# Minibinder variants against a Streptomyces anti-sigma factor antagonist

The target is an anti-sigma factor antagonist from Streptomyces, or possibly one domain of it.

Target sequence: MTEGLTSRSSDLHAPLPGPYGQVYRCRERTVVELHGEIDIAAATLIGAYVDVVTAVRAEEVVIDLTQVEFFDCSGLALLCRAARRTAEVGGRLWVVCDRHSILRVFRAGGVLGVFRTLPTLDEALAAGRD

Starting binder sequence: HLTVEEQLQEAFKKPGAGEAAGWERLAEILLAHMHEPGFIALLKKAFAQIENPDLREFHANIADRLERKLQ

Backbone model:
């Protein structure tokens, strides 16, 4: 398996609708990078795309919140739905977030057992590689 | 068959075993009812009953933001 060939020629990269980010492949995982304000309007637009990504059998998916400025219950619902869908097809989901205001809500909202949260993209790309 | 107020209360009563489903349910309720007269008042009433202060503040900010967007 040659890492150089994979990283140069086969990586998927596609914008999400609106100003809400992009989807790409990295180190055998699909990264959904979200930007800006993830409210009900955003979740409505991007939900179908996240559903497609999380329907891939045995796919390992990373949702990167590093560039998210605002996150509400519709964003939490999107994460929970993504986690459930990946589990249904034998995949796994990691969430990248190091913002204390969001992590406090994750903790209080009872979602820490639903998806694993890591502070950096590199950690999420390395997680669970057993 | 539940009223909107009862649906909102149900969404918050499952913090343990169904917490992921509760978040999805709340988002469904918002999408279905957010343009209905009086909905914001019901939402604020339900959110005020949340015992956990971090969740209560989070939900209050949601209600305030939604109210502004609907004006």
């Amino acid at each position: 398996m040659t890492e150089g060939l994979t990283s140069r020629s086969s990586d998927l990269h596609a914008p999400l609708p609106g100003p809400y980010g992009q989807v790409y492949r990295c180190r055998e995982r699909t990264v959904v990078e979200l930007h800006g304000e993830i409210d009900i309007a955003a979740a409505t637009l991007i939900g179908a795309y996240v559903d497609v990504v999380t329907a891939v059998r045995a796919e390992e998916v990373v949702i990167d919140l590093t560039q998210v400025e605002f996150f509400d219950c519709s964003g939490l619902a999107l994460l929970c739905r993504a986690a459930r869908r990946t589990a249904e097809v034998g995949g796994r989901l990691w969430v990248v977030c190091d913002r204390h205001s969001i992590l406090r809500v994750f903790r209080a909202g009872g979602v820490l057992g639903v998806f694993r949260t890591l502070p950096t993209l590199d950690e999420a790309l390395a997680a669970g590689r057993d | 068959h539940l009223t909107v107020e009862e649906q909102l209360q149900e969404a918050f009563k499952k913090p343990g075993a169904g917490e992921a489903a509760g978040w999805e349910r709340l988002a469904e309720i918002l999408l279905a009812h957010m343009h209905e007269p009086g909905f914001i008042a019901l939402l604020k009433k339900a959110f005020a009953q949340i015992e956990n202060p971090d969740l209560r503040e989070f939900h209050a900010n949601i209600a305030d933001r939604l109210e502004r967007k609907l004006q």

All structures and binding effects described here are computed, not measured.

## Binder helix 4 and the loop beside target I40

What does the binder mutation L55->Y do?

Predicted affinity falls sharply. In the starting design, the first baseline, L55 on helix 4 rests against the target's A108 and G109. With tyrosine, the binder has no reliable modelled position, so there are no new contacts to inspect. Alanine and glycine let a partner come close to the backbone, which may leave too little room for a rigid ring.

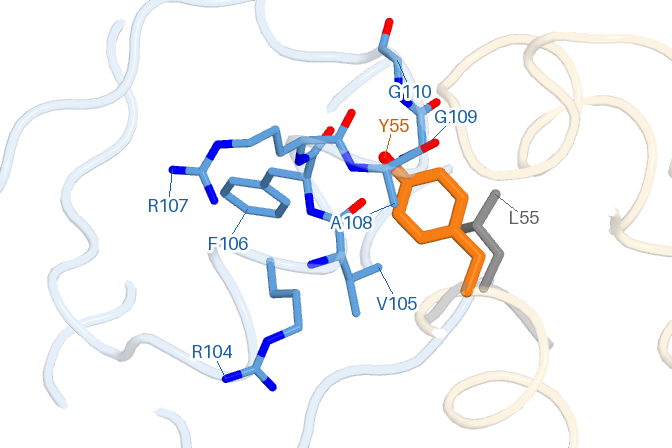
L55->Y near target A108 and G109, with the variant laid onto the earlier pose, the old side chain gray, the new one orange and target residues blue. These views use one predicted model apiece and draw its polar contacts as dashes; the description keeps to bonds found in a majority of the models.

How does M34->W fare?

Predicted affinity stays about level, and the baseline keeps methionine. Both side chains reach from a binder loop to the target's I40. The larger tryptophan finds no additional partner, which may be why its extra surface adds nothing.

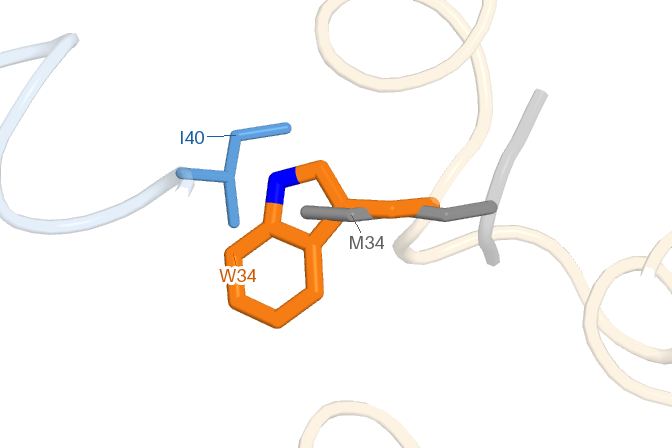
M34->W beside target I40.

What happens with L55->D?

There is a large fall in predicted affinity, so leucine stays. The variant cannot be placed on the target with any certainty. Where leucine covers the target's A108 and G109, aspartate would probably have to shed water with no positive partner to compensate.

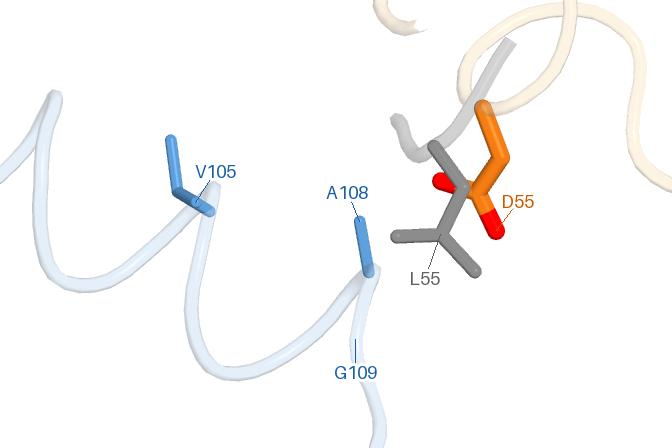
L55->D with target V105, A108 and G109.

## Binder helix 2 against the target's helices

What comes of A27->F?

Predicted affinity rises, and this variant becomes the baseline. Alanine on helix 2 only grazes the target's I40, S74 and A77, whereas phenylalanine settles against them and reaches A43 too. The ring appears to fill a mostly nonpolar space that alanine leaves open. Elsewhere, binder L30 gains contact with target I40, and binder E19 leaves target G110.

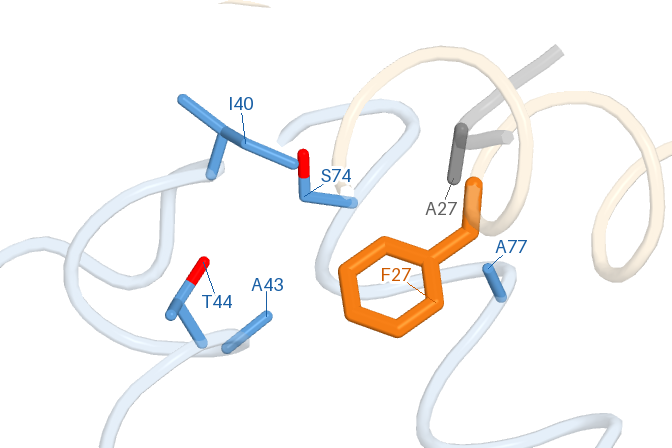
A27->F among target I40, A43, S74 and A77.

How does the design respond to E24->R?

Its predicted affinity falls steeply, and the mutation is dropped. Binder E24, on helix 2, lies against the target's C80 and R81 and forms a salt bridge with R84. The arginine variant has no dependable pose, but a likely cause is that attraction to these target arginines turns into repulsion.

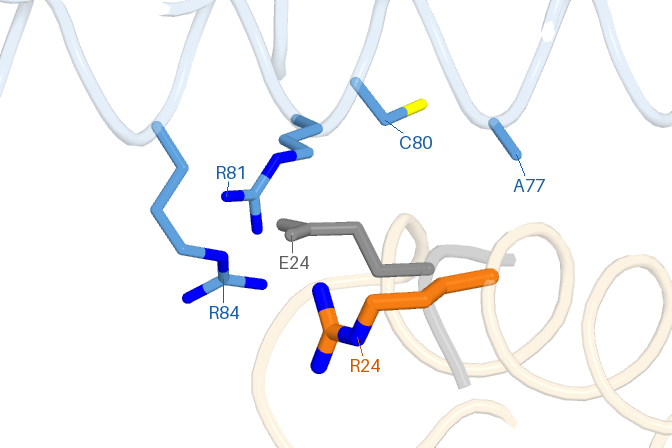
E24->R facing target C80, R81 and R84.

And what about E24->K?

This round also brings a large fall in predicted affinity, so E24 remains. Again the complex is too uncertain to read. Lysine differs from arginine in shape but shares its charge, which supports the inference that the target's R81 and R84 favor an acidic neighbor.

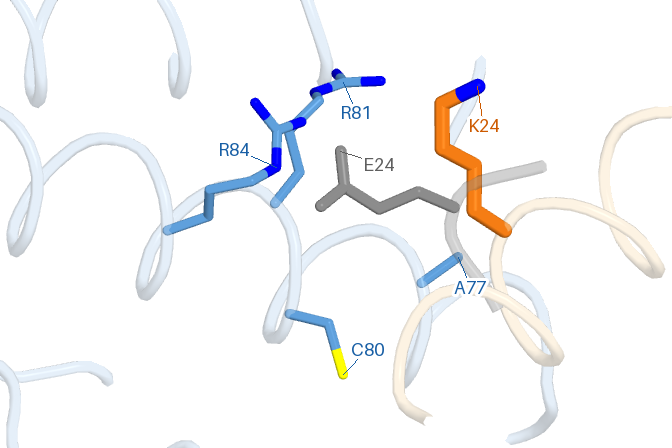
E24->K facing target C80, R81 and R84.

## Binder helix 4 along target F70 and A108

What is the effect of R65->H?

Predicted affinity rises, and H65 joins F27 in the baseline. Arginine on helix 4 makes a salt bridge with the target's E37 and leans on F70. Histidine gives up the bridge, keeps F70, and lies against target D39, to which it forms a hydrogen bond. A compact polar ring may suit these loops better than a long, flexible chain. Binder F58 also loses contact with target L76.

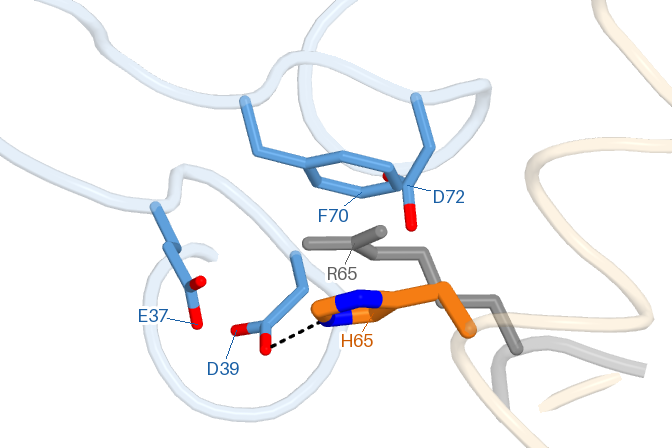
R65->H with target E37, D39 and F70.

What does L55->Y do on this baseline?

Predicted affinity again falls far, and leucine is retained. This time there is a pose to examine: tyrosine only brushes the target's A108 and G109, where leucine sits snugly. Binder D54 loses its contact and salt bridge with target R104, and binder F58 loses target F71. The ring seems to unsettle the neighboring stretch of helix 4.

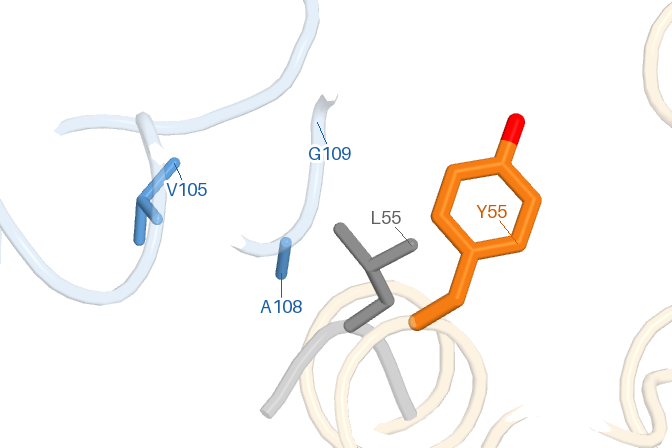
L55->Y beside target V105, A108 and G109.

Where does N61->W lead?

It leads to a steep fall in predicted affinity and is not kept. Asparagine on helix 4 makes only glancing contact with the target's F70, and the tryptophan variant yields no trustworthy pose. The bulky ring may crowd that target loop, since a light contact need not mean spare room.

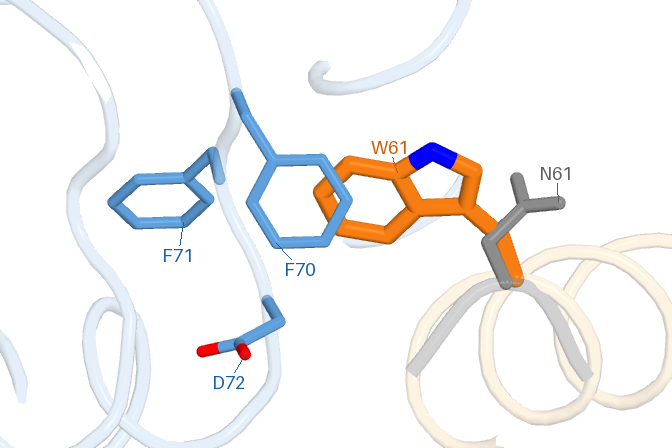
N61->W near target F70, F71 and D72, with the variant laid onto the earlier pose.

## Binder helices 1 and 2 near target G109 and V114

What follows from P15->I?

Predicted affinity rises, so I15 is carried forward. Proline on helix 1 has no consistent contact with the target, and isoleucine merely skims the target's A108 and G109, while binder L55 loses its contact with G109. These contacts do not explain the gain. Replacing proline, which cannot donate a backbone hydrogen bond, might help the local fold.

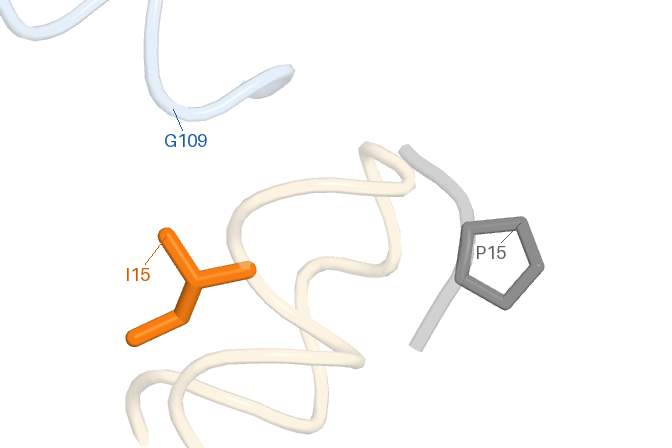
P15->I near target G109, with the old binder laid onto the new pose.

How does A20->S compare with the baseline?

Predicted affinity is essentially unchanged, and alanine stays. From helix 2, alanine touches the target's C80 and V114, while serine keeps only V114. Serine is probably small enough to fit, but its hydroxyl brings no evident benefit on this nonpolar patch.

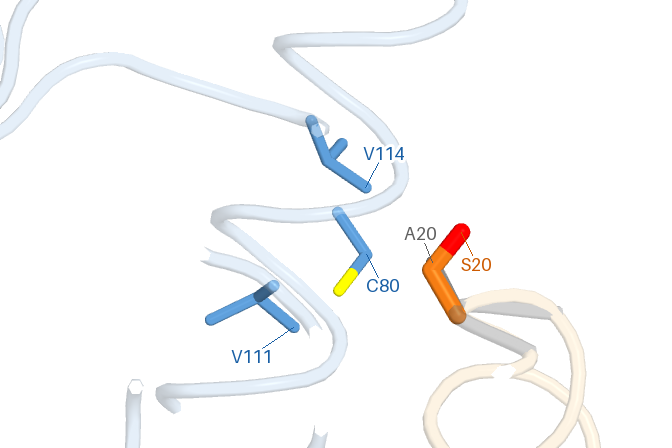
A20->S with target C80, V111 and V114.

## The aromatic contacts around target C73 and S74

What does F58->S do?

Predicted affinity falls a long way, leaving the baseline as it is. Phenylalanine on helix 4 lies across the target's F71, D72, C73 and V105, whereas serine has only faint contact with R104, V105 and A108. Binder E24 adds contact with target R84, and binder A20 loses target C80. Removing the ring probably leaves a gap in the middle of the interface.

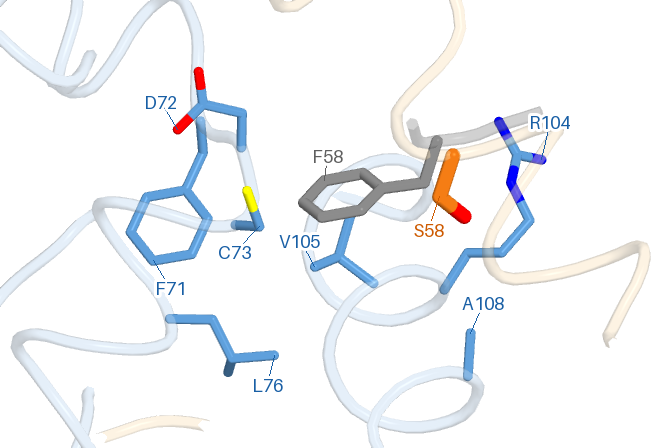
F58->S among target F71, D72, C73, R104 and V105.

What is the result of F58->E?

A large fall in predicted affinity follows, and F58 is kept. Glutamate holds on to the target's V105 and forms a salt bridge with R104, but gives up F71, D72 and C73. Binder E24, L31 and H59 gain contacts with target R84, T44 and V105, respectively. Even with these additions, a salt bridge apparently cannot replace the ring's broad nonpolar packing.

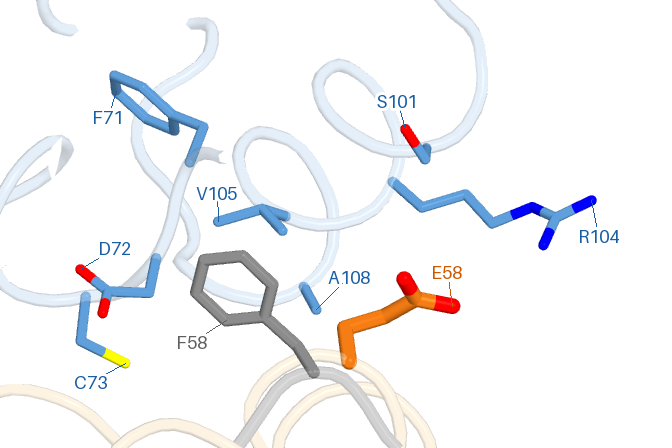
F58->E among target F71, D72, C73, R104 and V105.

How does F27->Y turn out?

Predicted affinity holds roughly steady, and the baseline retains phenylalanine. Either ring fits against the target's I40, A43, S74 and A77, although with tyrosine, binder A20 loses target C80. The ring seems to be what matters here, with the hydroxyl simply tolerated.

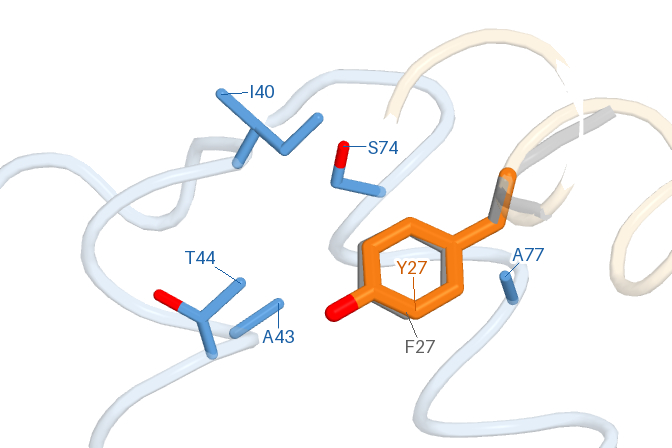
F27->Y among target I40, A43, S74 and A77.

## Binder helix 4 beside the target's acidic loops

What happens with H65->I?

Predicted affinity falls in this round, so histidine stays. Isoleucine still meets the target's F70 but loses the contact and hydrogen bond with D39. The salt bridge from binder K69 to target E37 also disappears. This suggests that position 65 benefits from a polar group as well as a surface to set against F70.

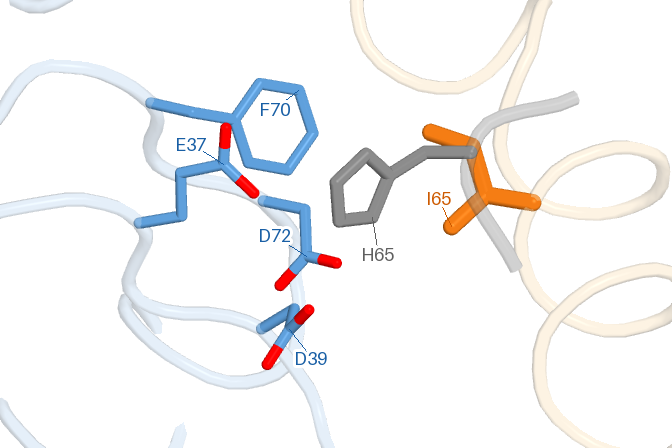
H65->I with target E37, D39 and F70.

What comes of I62->G?

Predicted affinity rises sharply, and the variant becomes the baseline. Isoleucine on helix 4 presses on the target's D72 and C73, while glycine scarcely reaches F70 and D72. The contacts alone do not explain the gain, and glycine usually destabilizes a helix. One possibility is that the branched isoleucine crowds the target or screens its charged D72 from water.

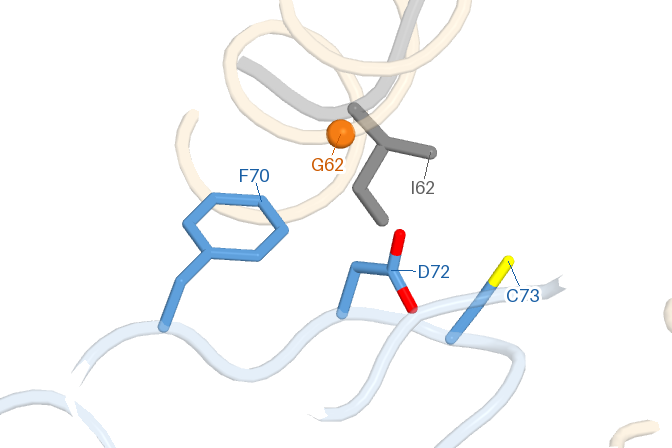
I62->G near target F70, D72 and C73.

## The interface as a whole

Which design ranks highest?

It is the one carrying P15->I, A27->F, I62->G and R65->H, whose predicted affinity is far above that of the starting design.

Its sequence: HLTVEEQLQEAFKKIGAGEAAGWERLFEILLAHMHEPGFIALLKKAFAQIENPDLREFHANGADHLERKLQ

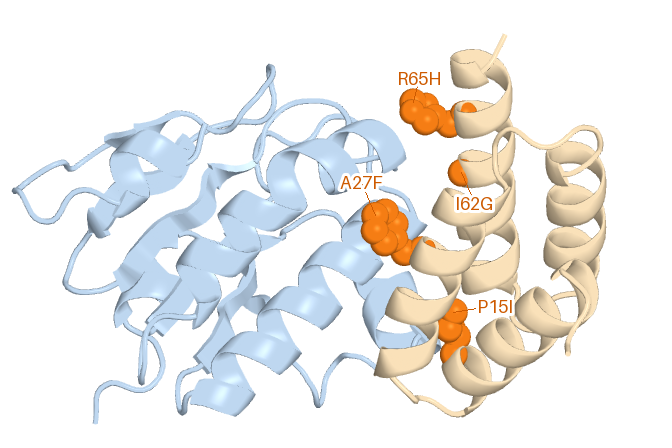
The whole final complex, with the target pale blue, the binder pale orange and the side chains that differ from the start as orange spheres.

What does this target want from a binder?

The predictions favor a nonpolar center with well-matched polar edges. In the center, they favor phenylalanine at binder position 58, against target F71, C73 and V105, and phenylalanine or tyrosine at 27, against target I40 and A77. Leucine is the best residue tried at 55, over target A108 and G109. Binder W23 also makes broad contact and a hydrogen bond to the backbone of target G109, though no round tests it.

At the edges, they favor glutamate at binder position 24 for target R84, and histidine at 65 for target D39 and F70. Binder D54 and K69, both untested, add modelled salt bridges to target R104 and E37. Glycine is preferred to isoleucine at 62, and isoleucine to proline at 15, for less certain reasons. Binder positions 20 and 34 accept the alternatives tried.

The predictions argue against a positive charge at binder position 24, tyrosine or aspartate at 55, a small polar or acidic residue at 58, tryptophan at 61, and a purely nonpolar side chain such as isoleucine at 65.